An arginine projecting from a strand of the UPF0502 protein Daro_2469 marked the site examined here, together with a nearby helical lysine and a patch of leucines. Variants of a nanobody against this site were ranked in turn, each against the best design so far, the incumbent. All structures and changes in binding were computed, and none was confirmed by measurement.

Target: MAESTPKLSLLETRILGTLVEKQRTVPDTYPLSVNALMAGCNQKTSRNPVIETSEAEIVHALDSLKDLGLVREVSGSRVSRFEHLFEKALGVPTQASALLTVLMLRGPQTAGELRLNCERLHRFADISSVEAFLEELAAKEDGALVVELPRLPGSRENRWMHLLSGEPMIEAGAAGRSPSTGMQDIEELRARVSSLEAEVAELRALLLERSRE

Starting nanobody: QVQLQESGGGLVQPGSSLRLSCAASGFSFSGYFMHWVRQAPGKGPEWVSIIHLFFDKTNYATSVKGRFSISRDNPSKTLYLQMNSLRPEDSAVYYCARSDEPASESDVLELLDYRGQGTQVTVSS

Predicted structure:
């Protein structure tokens, strides 16, 4: 499996993730036309990185995914529509499919983040059920589908990542070739820390005011 | 129209090898599970092998495991069965077939929605 497993591009994983997401969250619009798929791939929310892909790029990637047996064009429709074969092709249950989907759409995440980000796809009872599915995906006999990444400095939990695009590049020396997912996450964290620092400063000022009274 | 056309059968001696081909048309070949099924005279159909989507995961009936190898070429829409170390009990008409779902050995024949006309394989001394 591992030697012959094709590596999927960012756009190919984005397409697959978008198809699974929309099947679960807006089933009335699924299967998706090229135009609807492009809109879903280009969303500014629930996507990391945010991309701007064209219909031509979507069509090209769909042809590749069809050849791989990961998507299928629905026959008989006046407009070409596409459905995923993701769960059938990988041999995974819907819970594991939800985890892989949010990893494809948002990049590396902790089990706690995965639980929160999967809520619209599948509600996990707790973090340990997420971890159990991740362990099964990592130990899959026909080839691991996820990997636990080394712990980041200051983090209490390890992040996970899918292996559908090959081994993730996480070393500092290789970071320049990786997608900008890590940079976007760092900017979000910096913004959140700044916001929290402002709130703490405000609360401290209020407490000082109250102590004068 | 869905079409499956088998070829490559023939008369061979025990211990020989033979490669069957199945040309597919009229459907999205890469998006279906593909199978070989065989039927000897006076017997019911017997499932032989499956090849899955994407990872090309394969499985085989116990009677042929280790001797037969299923493969597919999605660009040419062709399914193959490499048969090695052939035995007289392998003599049958071999059919290429498809399904929309993965199948267990006990349920696979009920899940096949199309099959071809078949190609005859005869193994005799």
């Amino acid at each position: 499996m591992a030697e012959s497993t094709p590596k999927l591009s960012l756009l190919e994983t984005r397409i697959l993730g978008t198809l699974v997401e929309k099947q679960r969250t807006v089933p009335d619009t699924y299967p998706l036309s090229v135009n609807a798929l492009m809109a879903g791939c280009n969303q500014k929310t629930s996507r990391n990185p945010v991309i701007e892909t064209s219909e031509a790029e979507i069509v090209h990637a769909l042809d590749s995914l069809k050849d791989l047996g990961l998507v299928r064009e629905v026959s008989g429709s006046r407009v070409s529509r596409f459905e995923h074969l993701f769960e059938k092709a990988l041999g995974v249950p819907t819970q594991a499919s939800a985890l892989l989907t949010v990893l494809m759409l948002r990049g590396p995440q902790t089990a706690g983040e995965l639980r929160l980000n999967c809520e619209r796809l599948h509600r996990f009872a707790d973090i340990s059920s997420v971890e159990a599915f991740l362990e099964e995906l990592a130990a899959k006999e026909d080839g691991a589908l996820v990997v636990e990444l080394p712990r980041l400095p200051g983090s209490r939990e390890n992040r996970w990542m899918h292996l559908l695009s090959g081994e993730p590049m996480i070393e500092a020396g290789a970071a320049g070739r990786s997608p900008s997912t890590g940079m976007q996450d760092i900017e979000e964290l910096r913004a959140r820390v700044s916001s929290l620092e402002a709130e703490v400063a405000e609360l401290r000022a209020l407490l000082l005011e109250r102590s004068r009274e | 129209q869905v079409q499956l056309q088998e070829s490559g059968g023939g008369l061979v001696q025990p211990g020989s090898s033979l490669r069957l081909s199945c040309a597919a048309s009229g459907f999205s070949f890469s998006g279906y599970f593909m199978h070989w099924v065989r039927q000897a005279p006076g017997k019911g159909p017997e499932w032989v092998s499956i090849i899955h989507l994407f990872f090309d995961k394969t499985n085989y009936a116990t009677s042929v495991k280790g001797r037969f190898s299923i493969s597919r070429d999605n660009p040419s829409k062709t399914l193959y069965l490499q048969m090695n170390s052939l035995r007289p009990e392998d003599s049958a008409v071999y059919y290429c077939a498809r399904s929309d779902e993965p199948a267990s050995e006990s349920d696979v024949l009920e899940l096949l929605d199309y099959r071809g006309q078949g190609t005859q394989v005869t193994v005799s001394s």

In the starting model, the target's Arg72 was surrounded by binder Ser28, Gly31 and Tyr32 from CDR1 and Asp100 from CDR3. The target's Lys88 met binder Phe33, Asp100 and Glu101. The binder's CDR2 laid Leu53, Phe54 and Phe55 on the hydrophobic patch, and its framework residue Asn74 hydrogen-bonded to the backbone of target Asp67.

## Step 1: K57R and D100E

K57R replaced a lysine that grazed target Asp142. D100E lengthened an aspartate that formed salt bridges with target Arg72 and Lys88 and a backbone hydrogen bond to the latter. These substitutions were predicted to weaken binding greatly, and the starting design stayed. No reliable pose emerged. Both charges were conserved, suggesting a problem of geometry at one or both positions.

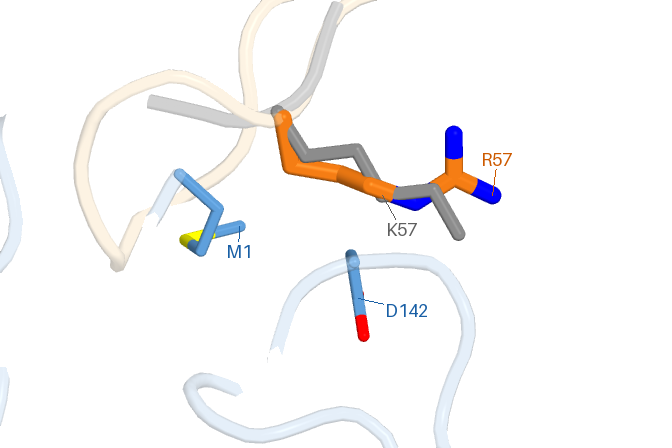
K57R laid onto the incumbent's pose, with the old side chain gray, the new one orange, and target Met1 and Asp142 blue. Throughout, dashed lines are the polar contacts of just the one model drawn; the description keeps to bonds found in a majority of the models.

## Step 2: L53T and K57R

K57R, beside target Asp142, was now paired with L53T, which replaced a leucine resting on target Leu85 and Ala89. Compared with the incumbent, the pair was predicted to reduce affinity sharply. The variant could not be placed with confidence. A shorter, polar threonine may have covered the patch poorly, but K57R could also have been responsible.

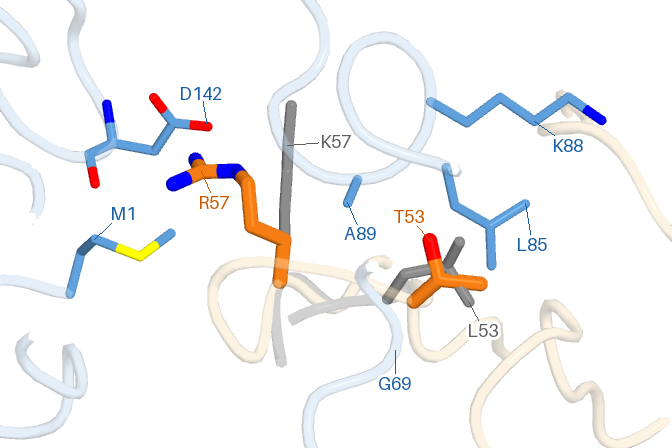
K57R and L53T overlaid on the incumbent's pose, near target Leu85, Lys88, Ala89 and Asp142.

## Step 3: G31A and Y32R

G31A and Y32R altered two partners of target Arg72: the glycine hydrogen-bonded to it through the backbone, and the tyrosine lay against it. In the model, they left the nanobody far worse at binding, with no dependable pose. The added methyl group may have crowded the loop, and the new arginine may have repelled the target's own.

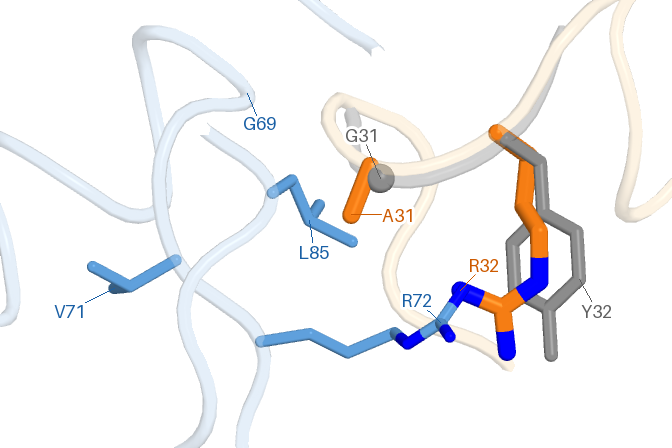
G31A and Y32R superposed on the incumbent's pose, beside target Val71, Arg72 and Leu85.

## Step 4: Y32D and F55L

Y32D removed the ring beside target Arg72, while F55L shrank a residue touching target Thr5, Leu90 and Leu145. Together they were predicted to strengthen binding, and the variant became the incumbent.

Binder Leu55 kept only the contact with target Thr5, and binder Asp32 just reached target Lys88. The backbone hydrogen bond of binder Gly31 moved from target Arg72 to Lys88, binder Asp100 lost its salt bridge to that arginine, and binder Ser30 stopped resting on target Asp67. These changes, mostly losses, did not explain the gain.

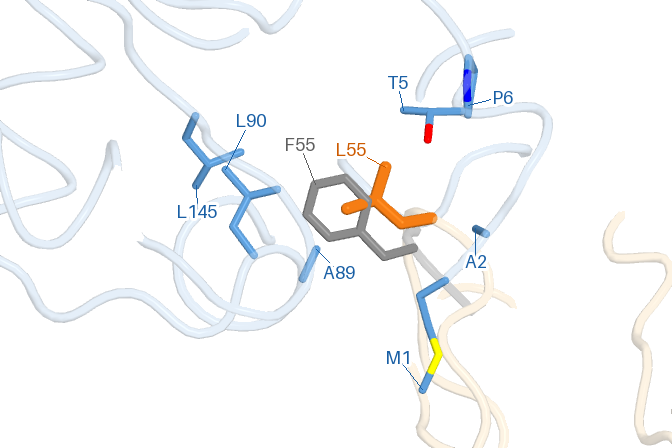
F55L among target Thr5, Pro6, Ala89, Leu90 and Leu145.

## Step 5: S30G and D32Y

S30G removed a hydrogen bond to the backbone of target Lys66, and D32Y restored tyrosine in place of the aspartate grazing target Lys88. The pair was predicted to enhance affinity and was carried forward, so the incumbent now differed from the start by S30G and F55L.

Binder Gly30 only brushed target Lys66 and Gly69. Target Arg72, however, recovered its contact with binder Tyr32, its hydrogen bond with binder Gly31 and its salt bridge with binder Asp100. The backbones of binder Phe54 and target Leu68 were also hydrogen-bonded. The ring plausibly helped organize the arginine's surroundings, although glycine's flexibility may have contributed.

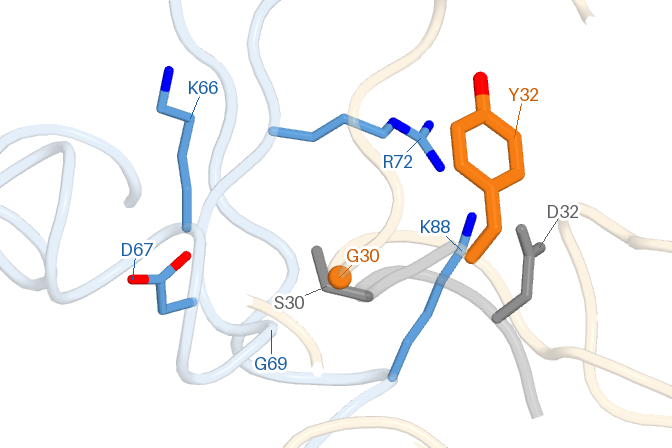
S30G and D32Y with target Lys66, Asp67, Gly69, Arg72 and Lys88.

## Step 6: S28D and G30S

S28D replaced a serine lying against target Arg72, and G30S returned a side chain near target Lys66 and Gly69. In the model, the nanobody appeared worse at binding, and neither substitution was kept. Binder Ser30 regained its contacts with target Lys66 and Asp67, whereas binder Asp28 merely skimmed target Arg72 and its neighbors. The carboxylate formed no salt bridge and may have been disfavored near target Glu73, but its effect was not isolated.

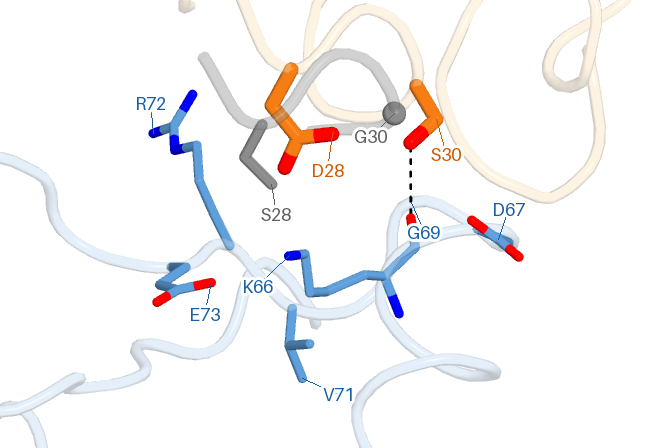
S28D and G30S beside target Lys66, Asp67, Val71, Arg72 and Glu73.

## Step 7: S28K

S28K put a positive charge in place of the same serine beside target Arg72. This substitution was predicted to weaken binding greatly. No trustworthy pose was obtained, perhaps because a long cationic side chain fitted poorly near target Arg72 and Lys66.

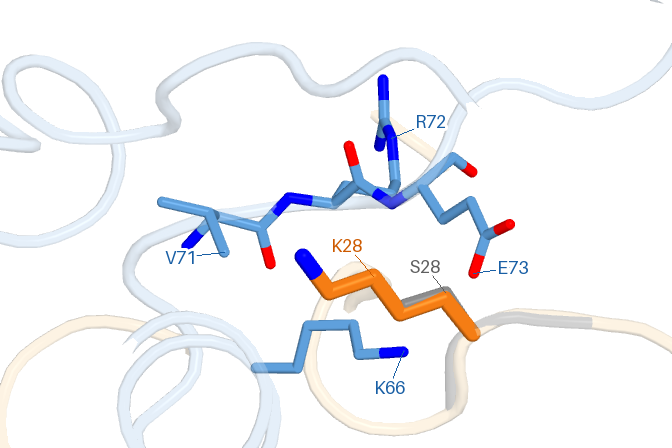
S28K laid onto the incumbent's pose, with target Lys66, Val71, Arg72 and Glu73.

## Step 8: G31R

G31R added a large side chain to the glycine whose backbone bonded to target Arg72. Predicted affinity fell far below the incumbent's. The nanobody adopted a different pose, in which its Arg31 formed a salt bridge with target Asp67. The original arrangement probably had no room for arginine, and the new ion pair apparently did not compensate.

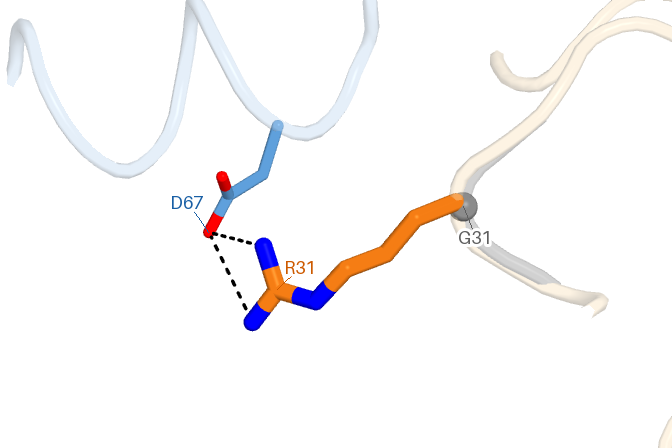
G31R and target Asp67, with the earlier binder laid onto the new pose.

## Step 9: L53F

L53F enlarged a leucine that now sat against target Leu85, Lys88 and Ala89. The modelled variant was much worse at binding, and its placement was uncertain. Since phenylalanine is also hydrophobic, the result suggested that size and shape mattered here.

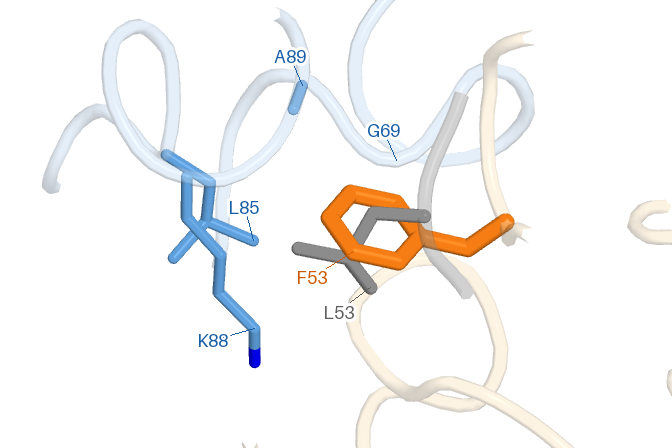
L53F with target Gly69, Leu85, Lys88 and Ala89.

## Step 10: G31L

G31L introduced uncharged bulk at the glycine bonded to target Arg72. The substitution was predicted to weaken binding severely and gave no reliable pose. Taken with G31R, this pointed to limited space or a need for glycine's backbone freedom, more than to charge.

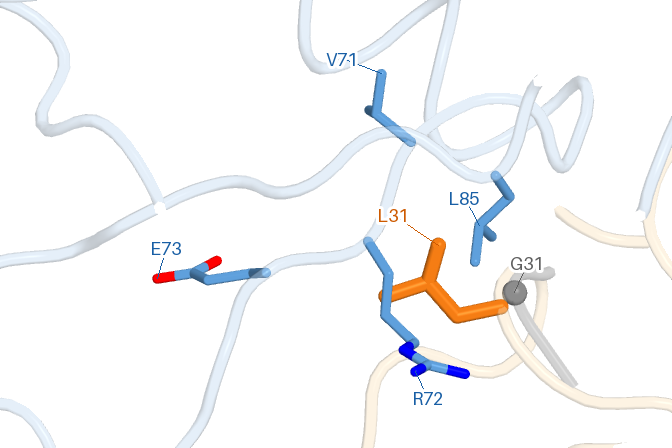
G31L overlaid on the incumbent's pose, near target Val71, Arg72, Glu73 and Leu85.

## Step 11: F54N and D100Y

F54N replaced a residue that contacted target Pro6, Leu68, Leu70 and Leu90, and D100Y removed the acid bridging target Arg72 and Lys88. Compared with the incumbent, the pair was expected to reduce affinity greatly. No convincing complex was modelled. Lost hydrophobic burial, lost charge pairing or both could have accounted for the result.

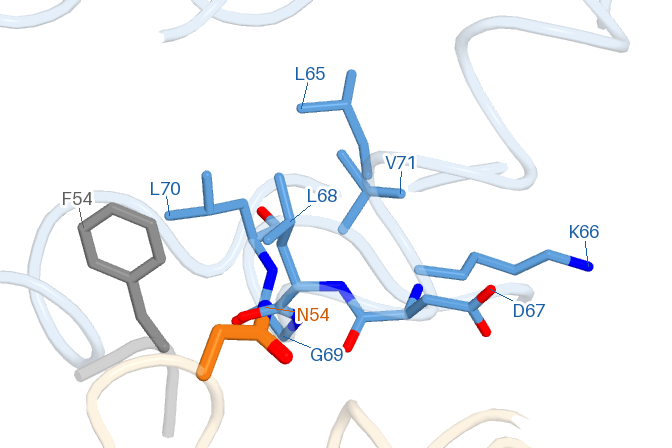
F54N superposed on the incumbent's pose, beside target residues Leu65 through Val71.

## Step 12: G31S and D100E

G31S changed the glycine bonded to target Arg72, and D100E extended the acid paired with target Arg72 and Lys88. In the model, they left the nanobody far worse at binding.

Binder Ser31 touched target Arg72 and hydrogen-bonded to the backbone of target Val71, but binder Glu100 made neither salt bridge. Binder Ser28 and Tyr32 lost their contacts with the arginine, and binder Asn74 its packing against target Asp67, although binder Leu55 reached target Leu90. Modest enlargements thus seemed enough to disturb the cluster around the arginine.

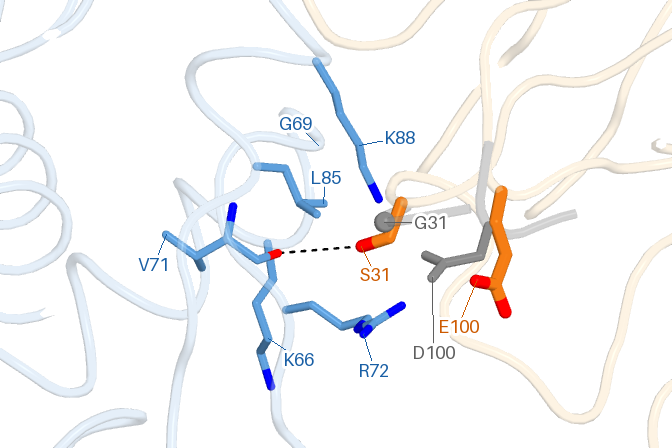
G31S and D100E with target Val71, Arg72, Leu85 and Lys88.

## Step 13: G31N and Y32L

G31N and Y32L replaced the glycine bonded to target Arg72 and the ring lying against it. They were predicted to weaken binding greatly, and the pose was unresolved. Asparagine may have shared the difficulty of other side chains at position 31, so the effect of leucine remained unknown.

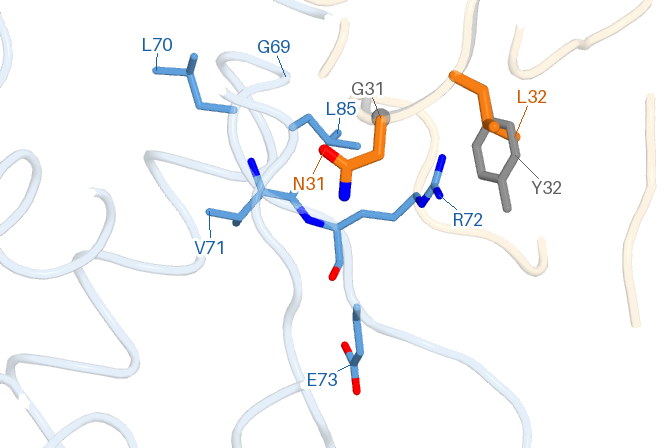
G31N and Y32L laid onto the incumbent's pose, near target Val71, Arg72, Glu73 and Leu85.

## Step 14: L53G

L53G deleted the side chain that met target Leu85, Lys88 and Ala89. It was predicted to reduce affinity sharply, and the nanobody found no well-defined position. With L53F, this suggested that leucine filled a space that glycine left empty and phenylalanine fitted badly.

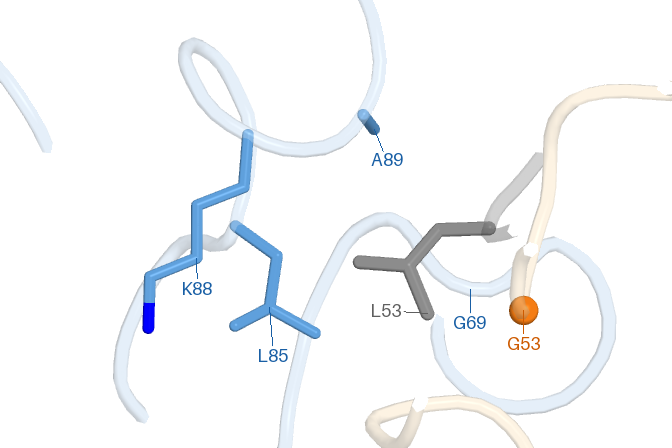
L53G overlaid on the incumbent's pose, with target Gly69, Leu85, Lys88 and Ala89.

## Step 15: L53Y and E101R

L53Y placed a ring at the same contact with target Leu85, Lys88 and Ala89, while E101R reversed a charge paired with that lysine. The modelled nanobody appeared far worse at binding and lacked a credible pose. Tyrosine may have fitted as poorly as phenylalanine, and the arginine may have repelled the lysine.

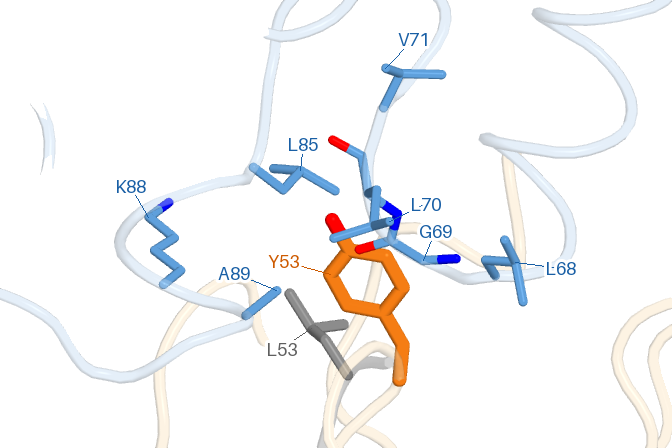
L53Y superposed on the incumbent's pose, among target Leu70, Leu85, Lys88 and Ala89.

## Step 16: S28D and D100E

S28D, at the serine against target Arg72, was combined with D100E, at the acid bridging target Arg72 and Lys88. The pair was predicted to weaken binding greatly.

Binder Asp28 touched the arginine and hydrogen-bonded to the backbone of target Glu73. Binder Glu100 kept the salt bridge to the arginine, but held target Lys88 only through a backbone hydrogen bond. As in step 12, glutamate did not bridge both charges, which may have contributed, although Asp28 had also appeared in a poorer variant.

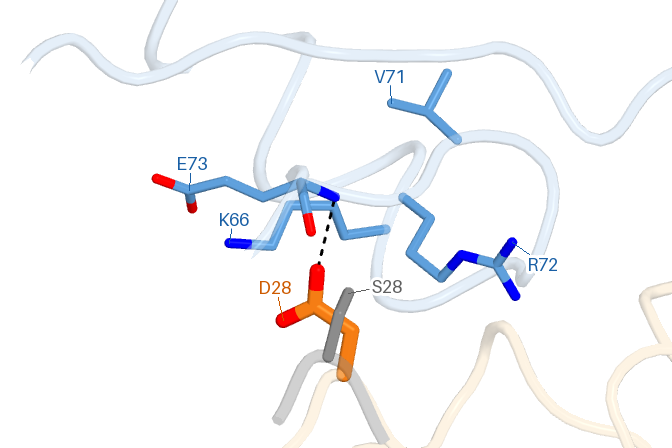
S28D beside target Lys66, Val71, Arg72 and Glu73.

## Step 17: Y32R

Y32R, this time alone, replaced the tyrosine resting on target Arg72. Compared with the incumbent, it was predicted to reduce affinity greatly, and no secure pose resulted. Aspartate at this position had been compatible with a gain in step 4, so repulsion from the basic site, or arginine's length, seemed likelier than loss of the ring alone.

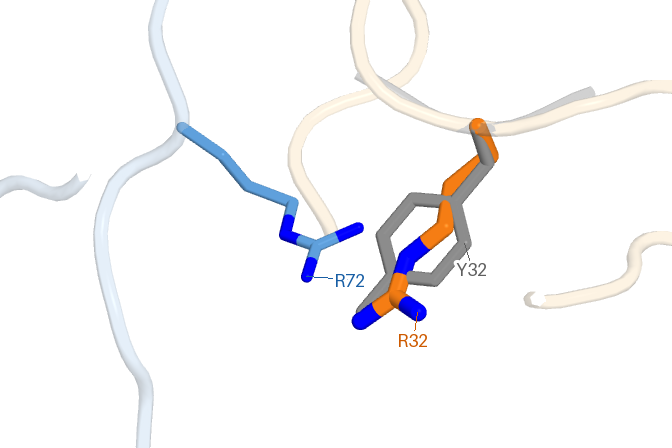
Y32R laid onto the incumbent's pose, next to target Arg72.

## Step 18: D56Q

D56Q neutralized a CDR2 aspartate that had no persistent contact with the target. In the model, it left the nanobody better at binding, and it was retained.

Binder Gln56 likewise made no lasting contact. Its neighbor Leu55 now rested on target Leu90, while the backbone hydrogen bond between binder Phe54 and target Leu68 disappeared. An indirect effect on loop shape or electrostatics was plausible, but the contacts did not establish the cause.

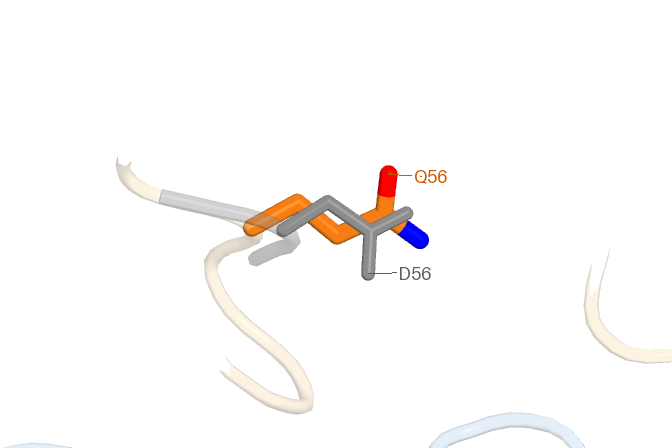
D56Q, with no target residue close enough to be drawn.

## The resulting design

The best design carried S30G, F55L and D56Q. Its predicted binding ranked far above that of the start, and its interface was modelled with moderate confidence.

Final nanobody: QVQLQESGGGLVQPGSSLRLSCAASGFSFGGYFMHWVRQAPGKGPEWVSIIHLFLQKTNYATSVKGRFSISRDNPSKTLYLQMNSLRPEDSAVYYCARSDEPASESDVLELLDYRGQGTQVTVSS

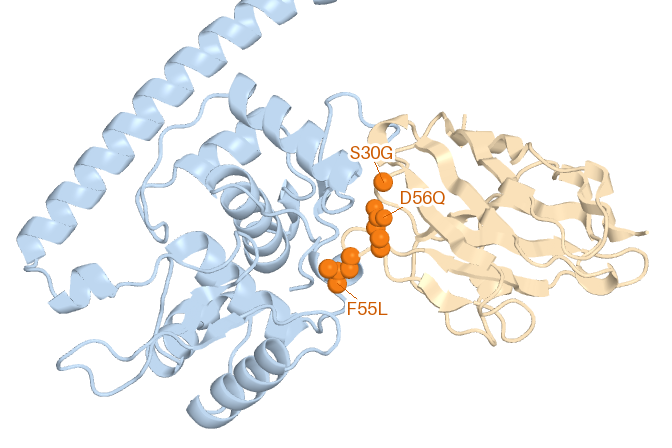
The whole final complex, with the target pale blue, the binder pale orange, and side chains that differ from the start as orange spheres.

At the target's basic pair, Arg72 and Lys88, the predictions favored a close fit with complementary charge. Binder Asp100 bridged both, Glu101 and Phe33 supported the lysine, and Ser28, Gly31 and Tyr32 enclosed the arginine. Every variant with a side chain at binder position 31, or a positive charge at 28 or 32, fared far worse. So did every variant lacking Asp100, even with glutamate there, although that position was never changed alone.

On the hydrophobic patch, the predictions favored leucine at binder position 53 over smaller or aromatic residues. The best design spread Phe54 across target Thr5, Pro6, Leu8, Leu68, Leu70 and Leu90, with binder Leu55 alongside. At the margins, binder Lys57 paired with target Asp142, and binder Asn74 held the backbone of target Asp67. The predicted gains came with glycine at binder position 30, leucine at 55 and neutral glutamine at 56, which favored adjusting the residues next to the main contacts while preserving the size and charge of those that made them.